The target is a DUF6385 domain-containing protein from Sporomusa, possibly just one domain of it.

Target sequence: ADTALPISAATITPISASTALPISASAALPISATTITPISADTALPITTNGELLPVSVSLATTDVVFPSLTGITNGGPGFERQVLGLGQWTYGVVNASPSPNNAITYLQISPDGNNWIKDGATYTIAYNGTAALVAGVFLKYARVYYYAQDATNSAVTLNVFFQGNTVG

Starting minibinder: SSEFFARMRAAGQEAIKNIKNEEDMQAFMREMMQFEQEFLQMRRQNPQFQADDAIRQEFQRLMDQLMQQAYQQYKRNQ

Folding the sequences together gives this model.
């Protein structure tokens, strides 16, 4: 026989037990809280409805990092490395924000160990006030952009570098 | 290496207080690039650091945190 648990509280008290609590109901359990507390468990919480589909929402963890005003770039070099192993998709955006006309040259580098780097994808010439998007064609643990000024002798470039991604591909 | 991250955090946070314009942001970025060069040198000089993903992740997390704070400060003064 199914017996509803009478639960009534202004604040839901956490239940903790070394053995799983057997809960059975013939109708959906009403759950209401004034503050949403994330639930984290080593084992998936079993949820069932009385023959109805359970609407769920998947929340993507996102990352959005900017490295603004990278100035004085002439011969250039690699930018900050970033571990990307936990991301399903990600993109670098590179904006040429130089105060005077000079193009920037950039390409993506990837690495399995952070010490050994290879170029992945095209080399981009980023016109004055232009923007390029760099994506990897191959999945490896680390990523960075490499950049320099097209005319390193006569003027420097300034770049704004963006890294954006999410955890589910 | 704990001393390194404390120095980086303190210097970064102090520099962030002073960000009012693009010149200040450029100065902040130059300082962060210097910390990265120091970190890379520490890794090169210590093979244990080269294999230590946790310390690489700690550097990345701190850099991301400082960059976010600096960019927010810069935007507030625009």
């Amino acid at each position: 026989a199914d017996t509803a648990l009478p639960i009534s509280a202004a604040t839901i008290t956490p239940i903790s037990a070394s053995t799983a609590l057997p809960i059975s109901a013939s109708a959906a359990l009403p759950i209401s809280a004034t503050t949403i507390t994330p639930i984290s468990a080593d084992t998936a919480l079993p949820i069932t409805t009385n023959g109805e589909l359970l609407p769920v929402s998947v929340s993507l963890a996102t990352t959005d990092v900017v490295f603004p005003s990278l100035t004085g770039i002439t011969n250039g070099g690699p930018g900050f490395e970033r571990q990307v192993l936990g991301l399903g998709q990600w993109t670098y955006g590179v904006v040429n924000a130089s105060p005077s006309p000079n193009n920037a040259i950039t390409y993506l580098q990837i690495s399995p160990d952070g010490n050994n780097w290879i170029k992945d994808g095209a080399t981009y010439t980023i016109a004055y006030n232009g923007t390029a998007a760099l994506v990897a064609g191959v999945f490896l643990k680390y990523a960075r952009v490499y950049y320099y000024a097209q005319d390193a002798t006569n003027s420097a470039v300034t770049l704004n570098v963006f890294f954006q991604g999410n955890t589910v591909g | 290496s704990s001393e390194f991250f404390a120095r980086m955090r303190a210097a970064g946070q102090e520099a962030i207080k002073n960000i009012k314009n693009e010149e200040d942001m450029q100065a902040f970025m130059r300082e962060m690039m210097q910390f990265e060069q120091e970190f890379l040198q520490m890794r090169r000089q210590n093979p244990q650091f080269q294999a230590d993903d946790a310390i690489r992740q700690e550097f990345q997390r701190l850099m991301d945190q400082l960059m976010q704070q600096a960019y927010q400060q810069y935007k507030r003064n625009q």

Every structure and binding effect described here is computed, and none has been measured.

What does Q57V + D64E do to the binder's third helix? Q57 hydrogen-bonds to the target's Q83, while D64 lies against target V65 and forms a salt bridge with R82. The pair ranks worse than the starting design, which remains the current lead. V57 only grazes Q83, and E64 keeps the salt bridge while also reaching target F67. Binder M29 loses its own contact with F67, so the longer acid may disturb nearby packing, though neither mutation is tested alone.

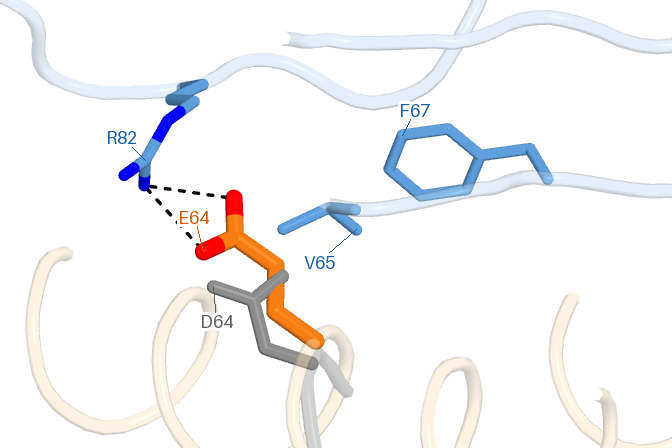
D64E beside target V65, F67 and R82, with the old side chain in gray, the new one in orange and target residues in blue. Each close-up shows one of several predicted models, with close polar atoms joined by dashes; the text follows the consensus of the predictions, so the two can differ.

How does E36L fare in the second helix, where the glutamate rests against target F80? The result is a large predicted loss, and the binder can no longer be placed reliably. Leucine might seem a natural partner for an aromatic ring, but this site may need a longer side chain with a polar tip.

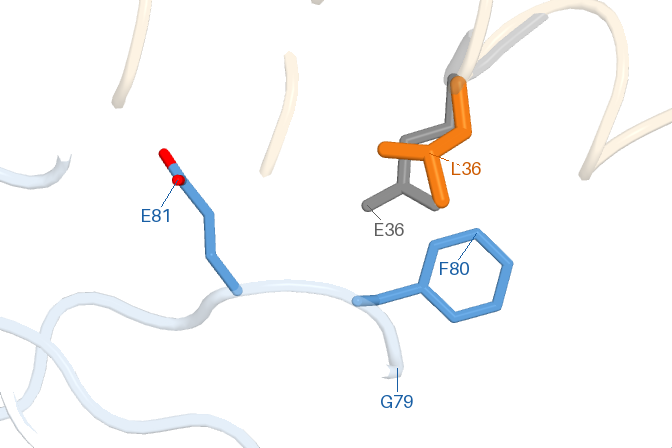
E36L, overlaid on the earlier design's pose, with target G79, F80 and E81.

What about E22K + D53N? Binder E22 just brushes target S69, while D53, in a loop, forms a salt bridge with target K141 and a hydrogen bond with Y142. The modelled interface deteriorates sharply, leaving no trustworthy pose. Asparagine lacks the charge to pair with K141, a plausible cause, although two things change at once.

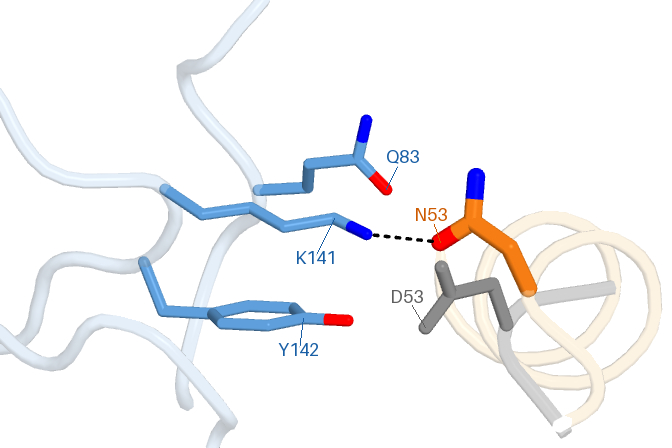
D53N with target Q83, K141 and Y142.

What happens with E22K alone, reversing the charge of the residue that skims target S69? It scores below the current lead, though less severely than the pair did. K22 makes the same faint contact, so the contacts do not explain the drop. The comparison does suggest that D53N added damage of its own.

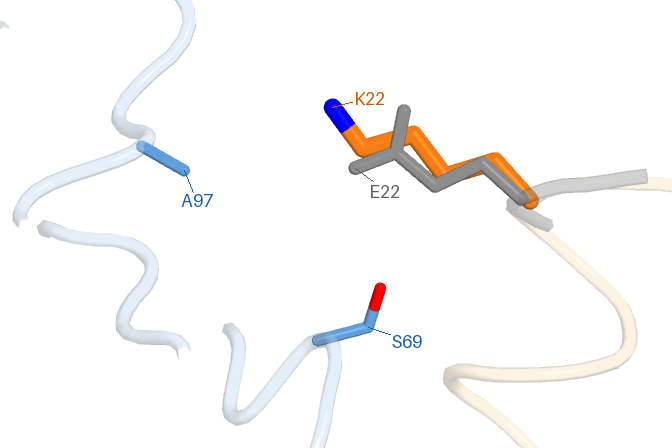
E22K with target S69 and A97.

How does the design respond to E22Q + M67N? Binder E22 sits at the edge near target S69, whereas M67 nestles against target F67 and F80. The combination is expected to hurt badly, and no dependable pose emerges. Putting a short, polar amide against these aromatic rings is the likelier culprit, but E22Q may contribute.

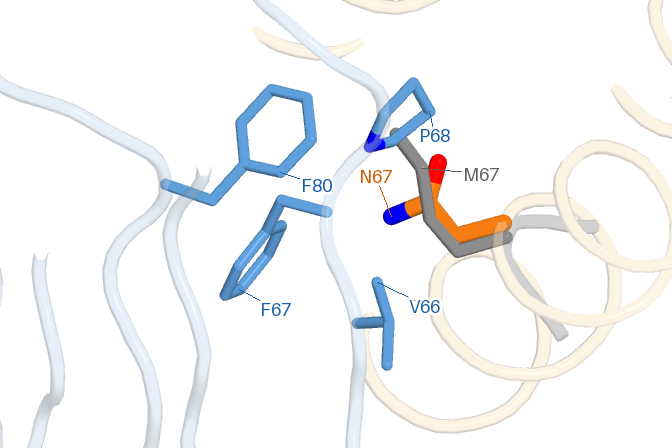
M67N with target V66, F67, P68 and F80.

Where does E36A + R56M lead? Binder E36 contacts target F80. R56 forms a salt bridge with target E81, hydrogen-bonds to N115 and the D113 backbone, and leans on G114 and Y142. This variant ranks far worse, with its placement uncertain. Alanine removes most of one side chain and methionine removes the other's polar end, and either could be responsible.

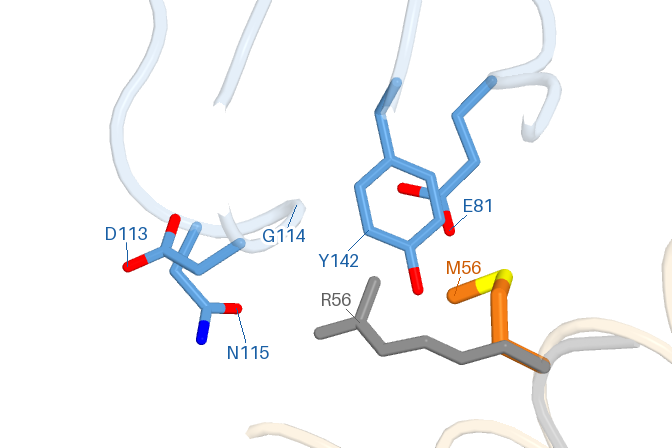
R56M, overlaid on the earlier design's pose, with target E81, D113, G114, N115 and Y142.

What does Q57L make of the binder glutamine that touches and hydrogen-bonds to target Q83? It brings a predicted gain and becomes the current lead. L57 only grazes Q83, so the hydrogen bond appears dispensable, and no new contact accounts for the gain. Leucine suits a helix better than glutamine or the valine tried earlier, which may be part of the reason.

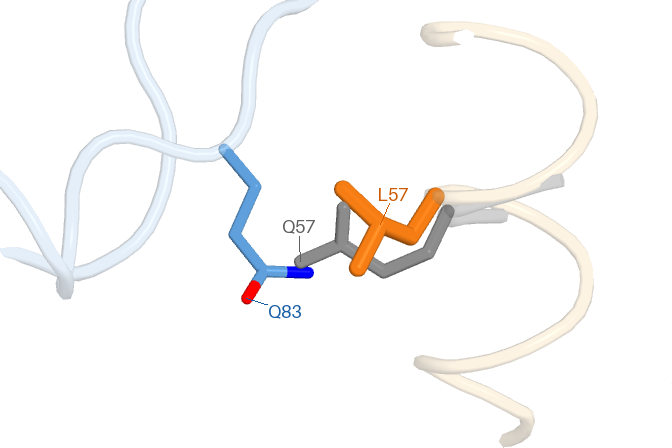
Q57L with target Q83.

With L57 in place, what comes of Q50V + R56E? Binder Q50 lightly touches target N115, and R56 pairs with target E81 while contacting G114, N115 and Y142. The modelled interface improves, and both mutations join the current lead. V50 has no lasting target contact. E56 rests against Y142 and hydrogen-bonds to it, despite sitting near the like-charged E81. Elsewhere, binder M29 and M32 gain contact with target F80, while D53 loses its hydrogen bond to Y142. A small shift in the binder's seating may outweigh the lost salt bridge, but neither mutation can take the credit alone.

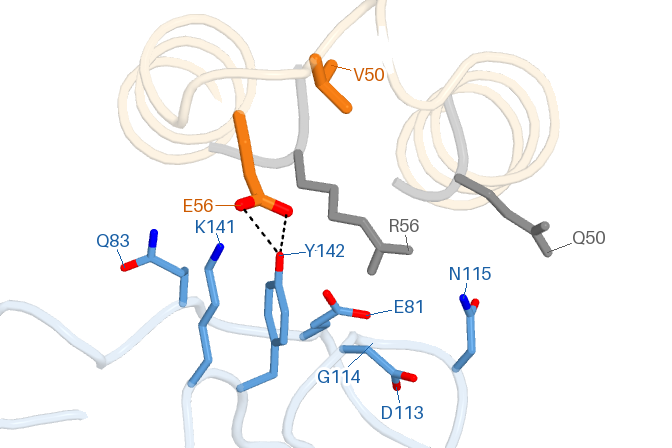
R56E and Q50V with target E81, Q83, D113, G114, N115, K141 and Y142.

What is the effect of R61Q + N77H, at two third-helix positions with no consistent target contact? The variant ranks about level with the current lead and is not kept. Neither new side chain engages the target, which probably explains the indifference, although binder L57 settles against target Q83.

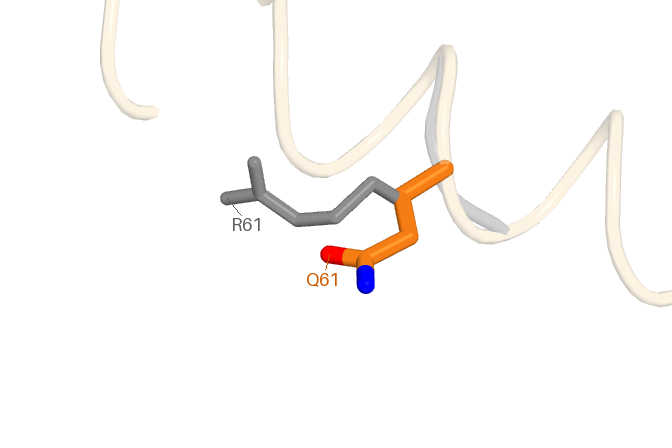
R61Q, with no target residue close enough to be drawn.

How does L40I + E56L play out? Binder L40 brushes target E81, and E56 has its hydrogen bond and close contact with target Y142. The pair scores far below the current lead. L56 still touches Y142 but cannot hydrogen-bond, and I40 loses steady contact with the target. Binder M32, M33 and R43 also give up contacts. Relieving the repulsion with E81 is evidently not enough. Position 56 may need a polar end, although both methionine and leucine were tried there alongside another mutation.

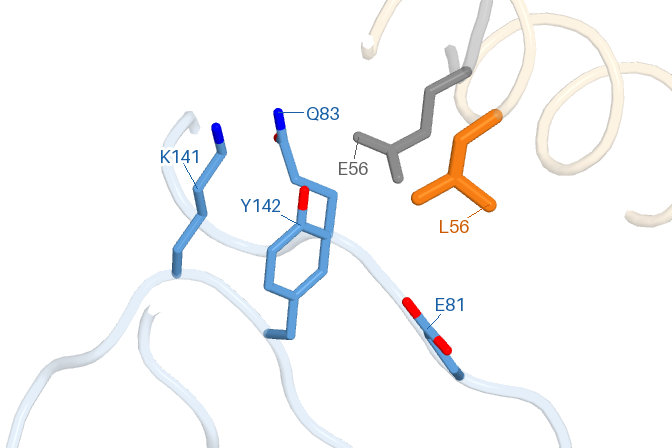
E56L with target E81, Q83, K141 and Y142.

And L40V + M67F? Binder L40 has that light touch on target E81, while M67 lies against target F67 and F80. This is a predicted loss. F67 on the binder reaches the same target rings, V40 skims target E81 and N115, and binder E56 gains a salt bridge with target K141. However, binder M25 loses target P68 and S69, and M29 loses target F67. A rigid ring may crowd a patch that flexible methionine fits, or the helix may tolerate valine poorly.

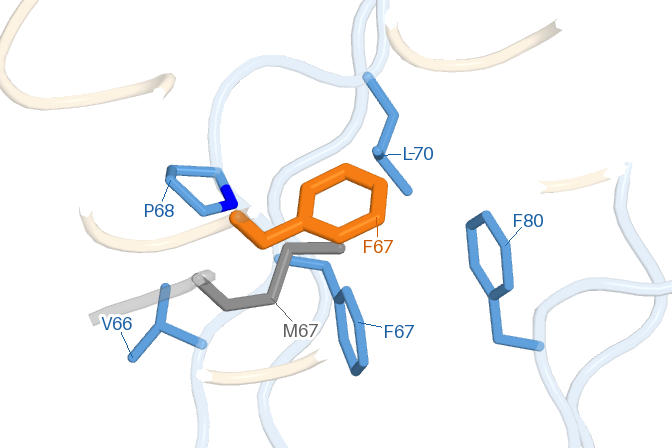
M67F with target V66, F67, P68, L70 and F80.

What follows from M32W + E36Q? Both binder residues touch target F80, and in the current lead E36 also hydrogen-bonds to the backbone of target E81. The variant ranks better, and both mutations are carried forward. W32 lies against F80, while Q36 keeps the backbone bond and now nestles against both F80 and E81. Binder Q68 gains a hydrogen bond to the target's V66 backbone, though M67 loses F80. Tryptophan offers a broad aromatic surface, and glutamine keeps glutamate's reach without a negative charge beside E81. Either or both could explain the gain.

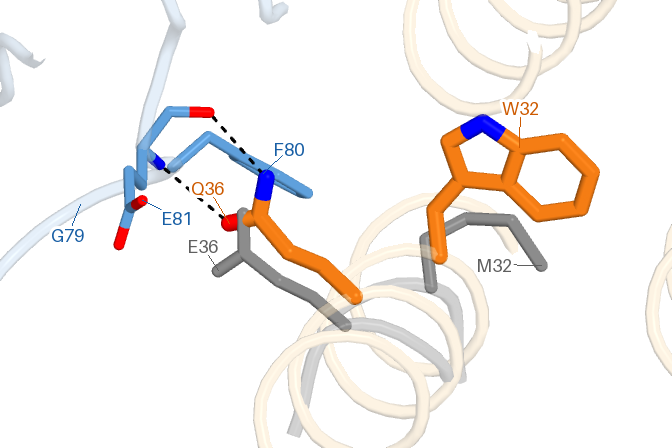
E36Q and M32W with target G79, F80 and E81.

What does M29G do, given that this binder methionine contacts target F67, P68, L70 and F80? The modelled interface deteriorates severely. G29 retains only a faint touch on P68, and binder M25, Q68 and Y71 lose contacts too. Glycine probably leaves a hole in the hydrophobic patch and may also loosen the helix.

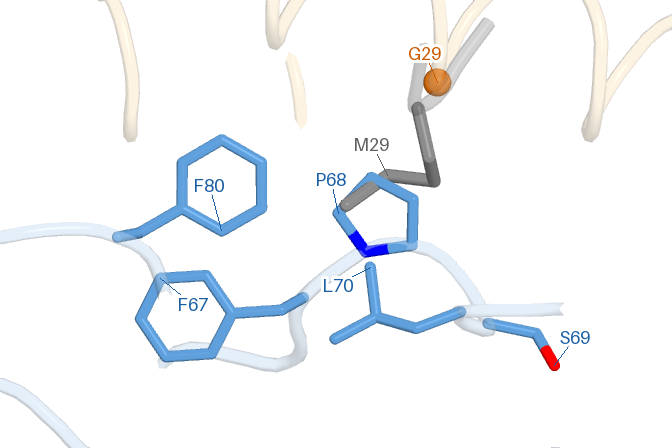
M29G with target F67, P68, S69, L70 and F80.

How does Q36N + Q68R compare? Binder Q36 touches target F80 and E81 and bonds to the E81 backbone, while Q68 touches target V65 and bonds to the V66 backbone. The outcome is a large predicted loss. N36 keeps only F80, and R68 merely brushes target D64 and V65. Both backbone hydrogen bonds vanish, suggesting that asparagine is too short and arginine poorly matched, though their shares cannot be separated.

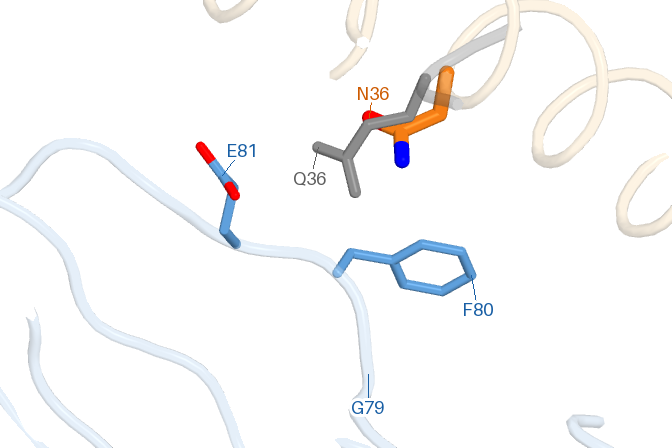
Q36N with target G79, F80 and E81.

What about Y71M, where the binder's tyrosine rests on target V66 and P68? It scores far below the current lead. M71 touches the same residues and binder Q26 gains hydrogen bonds, but M25 loses target S69, and M33 loses target G79 and F80. The local contacts do not explain so large a drop. Perhaps a flat ring against proline holds the binder in position as methionine cannot.

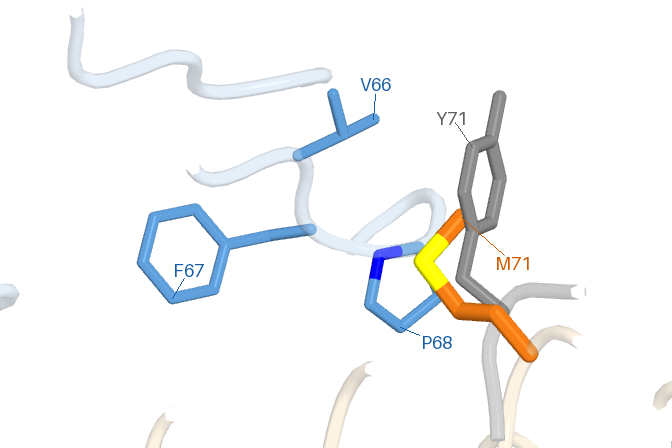
Y71M with target V66, F67 and P68.

The best design overall carries M32W + E36Q + Q50V + R56E + Q57L. It ranks far better than the start, and its interface is predicted with confidence.

Final sequence: SSEFFARMRAAGQEAIKNIKNEEDMQAFMREWMQFQQEFLQMRRQNPQFVADDAIELEFQRLMDQLMQQAYQQYKRNQ

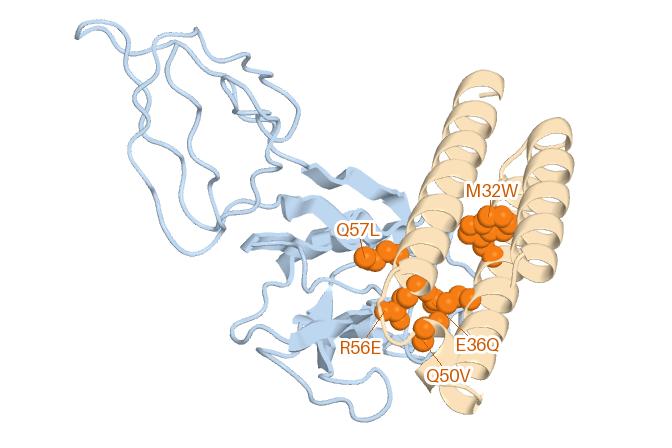
The final complex, with the target in pale blue, the binder in pale orange and the side chains that differ from the start as orange spheres.

The predictions favor a binder that covers the target's F67, P68, L70 and F80 with substantial hydrophobic side chains. Binder M29 is central, supported by M25, W32, M33, M63 and M67, with the ring of Y71 over target V66 and P68. Around this patch they favor polar groups with the right reach: Q36 to the target's E81 backbone, Q68 to its V66 backbone, Q60 to its Q83 backbone and a hydrogen-bonding residue at 56 near its Y142. The best design also pairs binder R43, D53 and D64 with target E81, K141 and R82, respectively. Leucine is preferred at binder position 57, while 61 and 77 appear tolerant.

The clearest things to avoid in the binder are glycine at 29, leucine at 36, methionine at 71 and lysine at 22. On the weaker evidence of paired mutations, the predictions also disfavor shortening 36, neutralizing 53, making 56 hydrophobic, and replacing L40, M67 or Q68.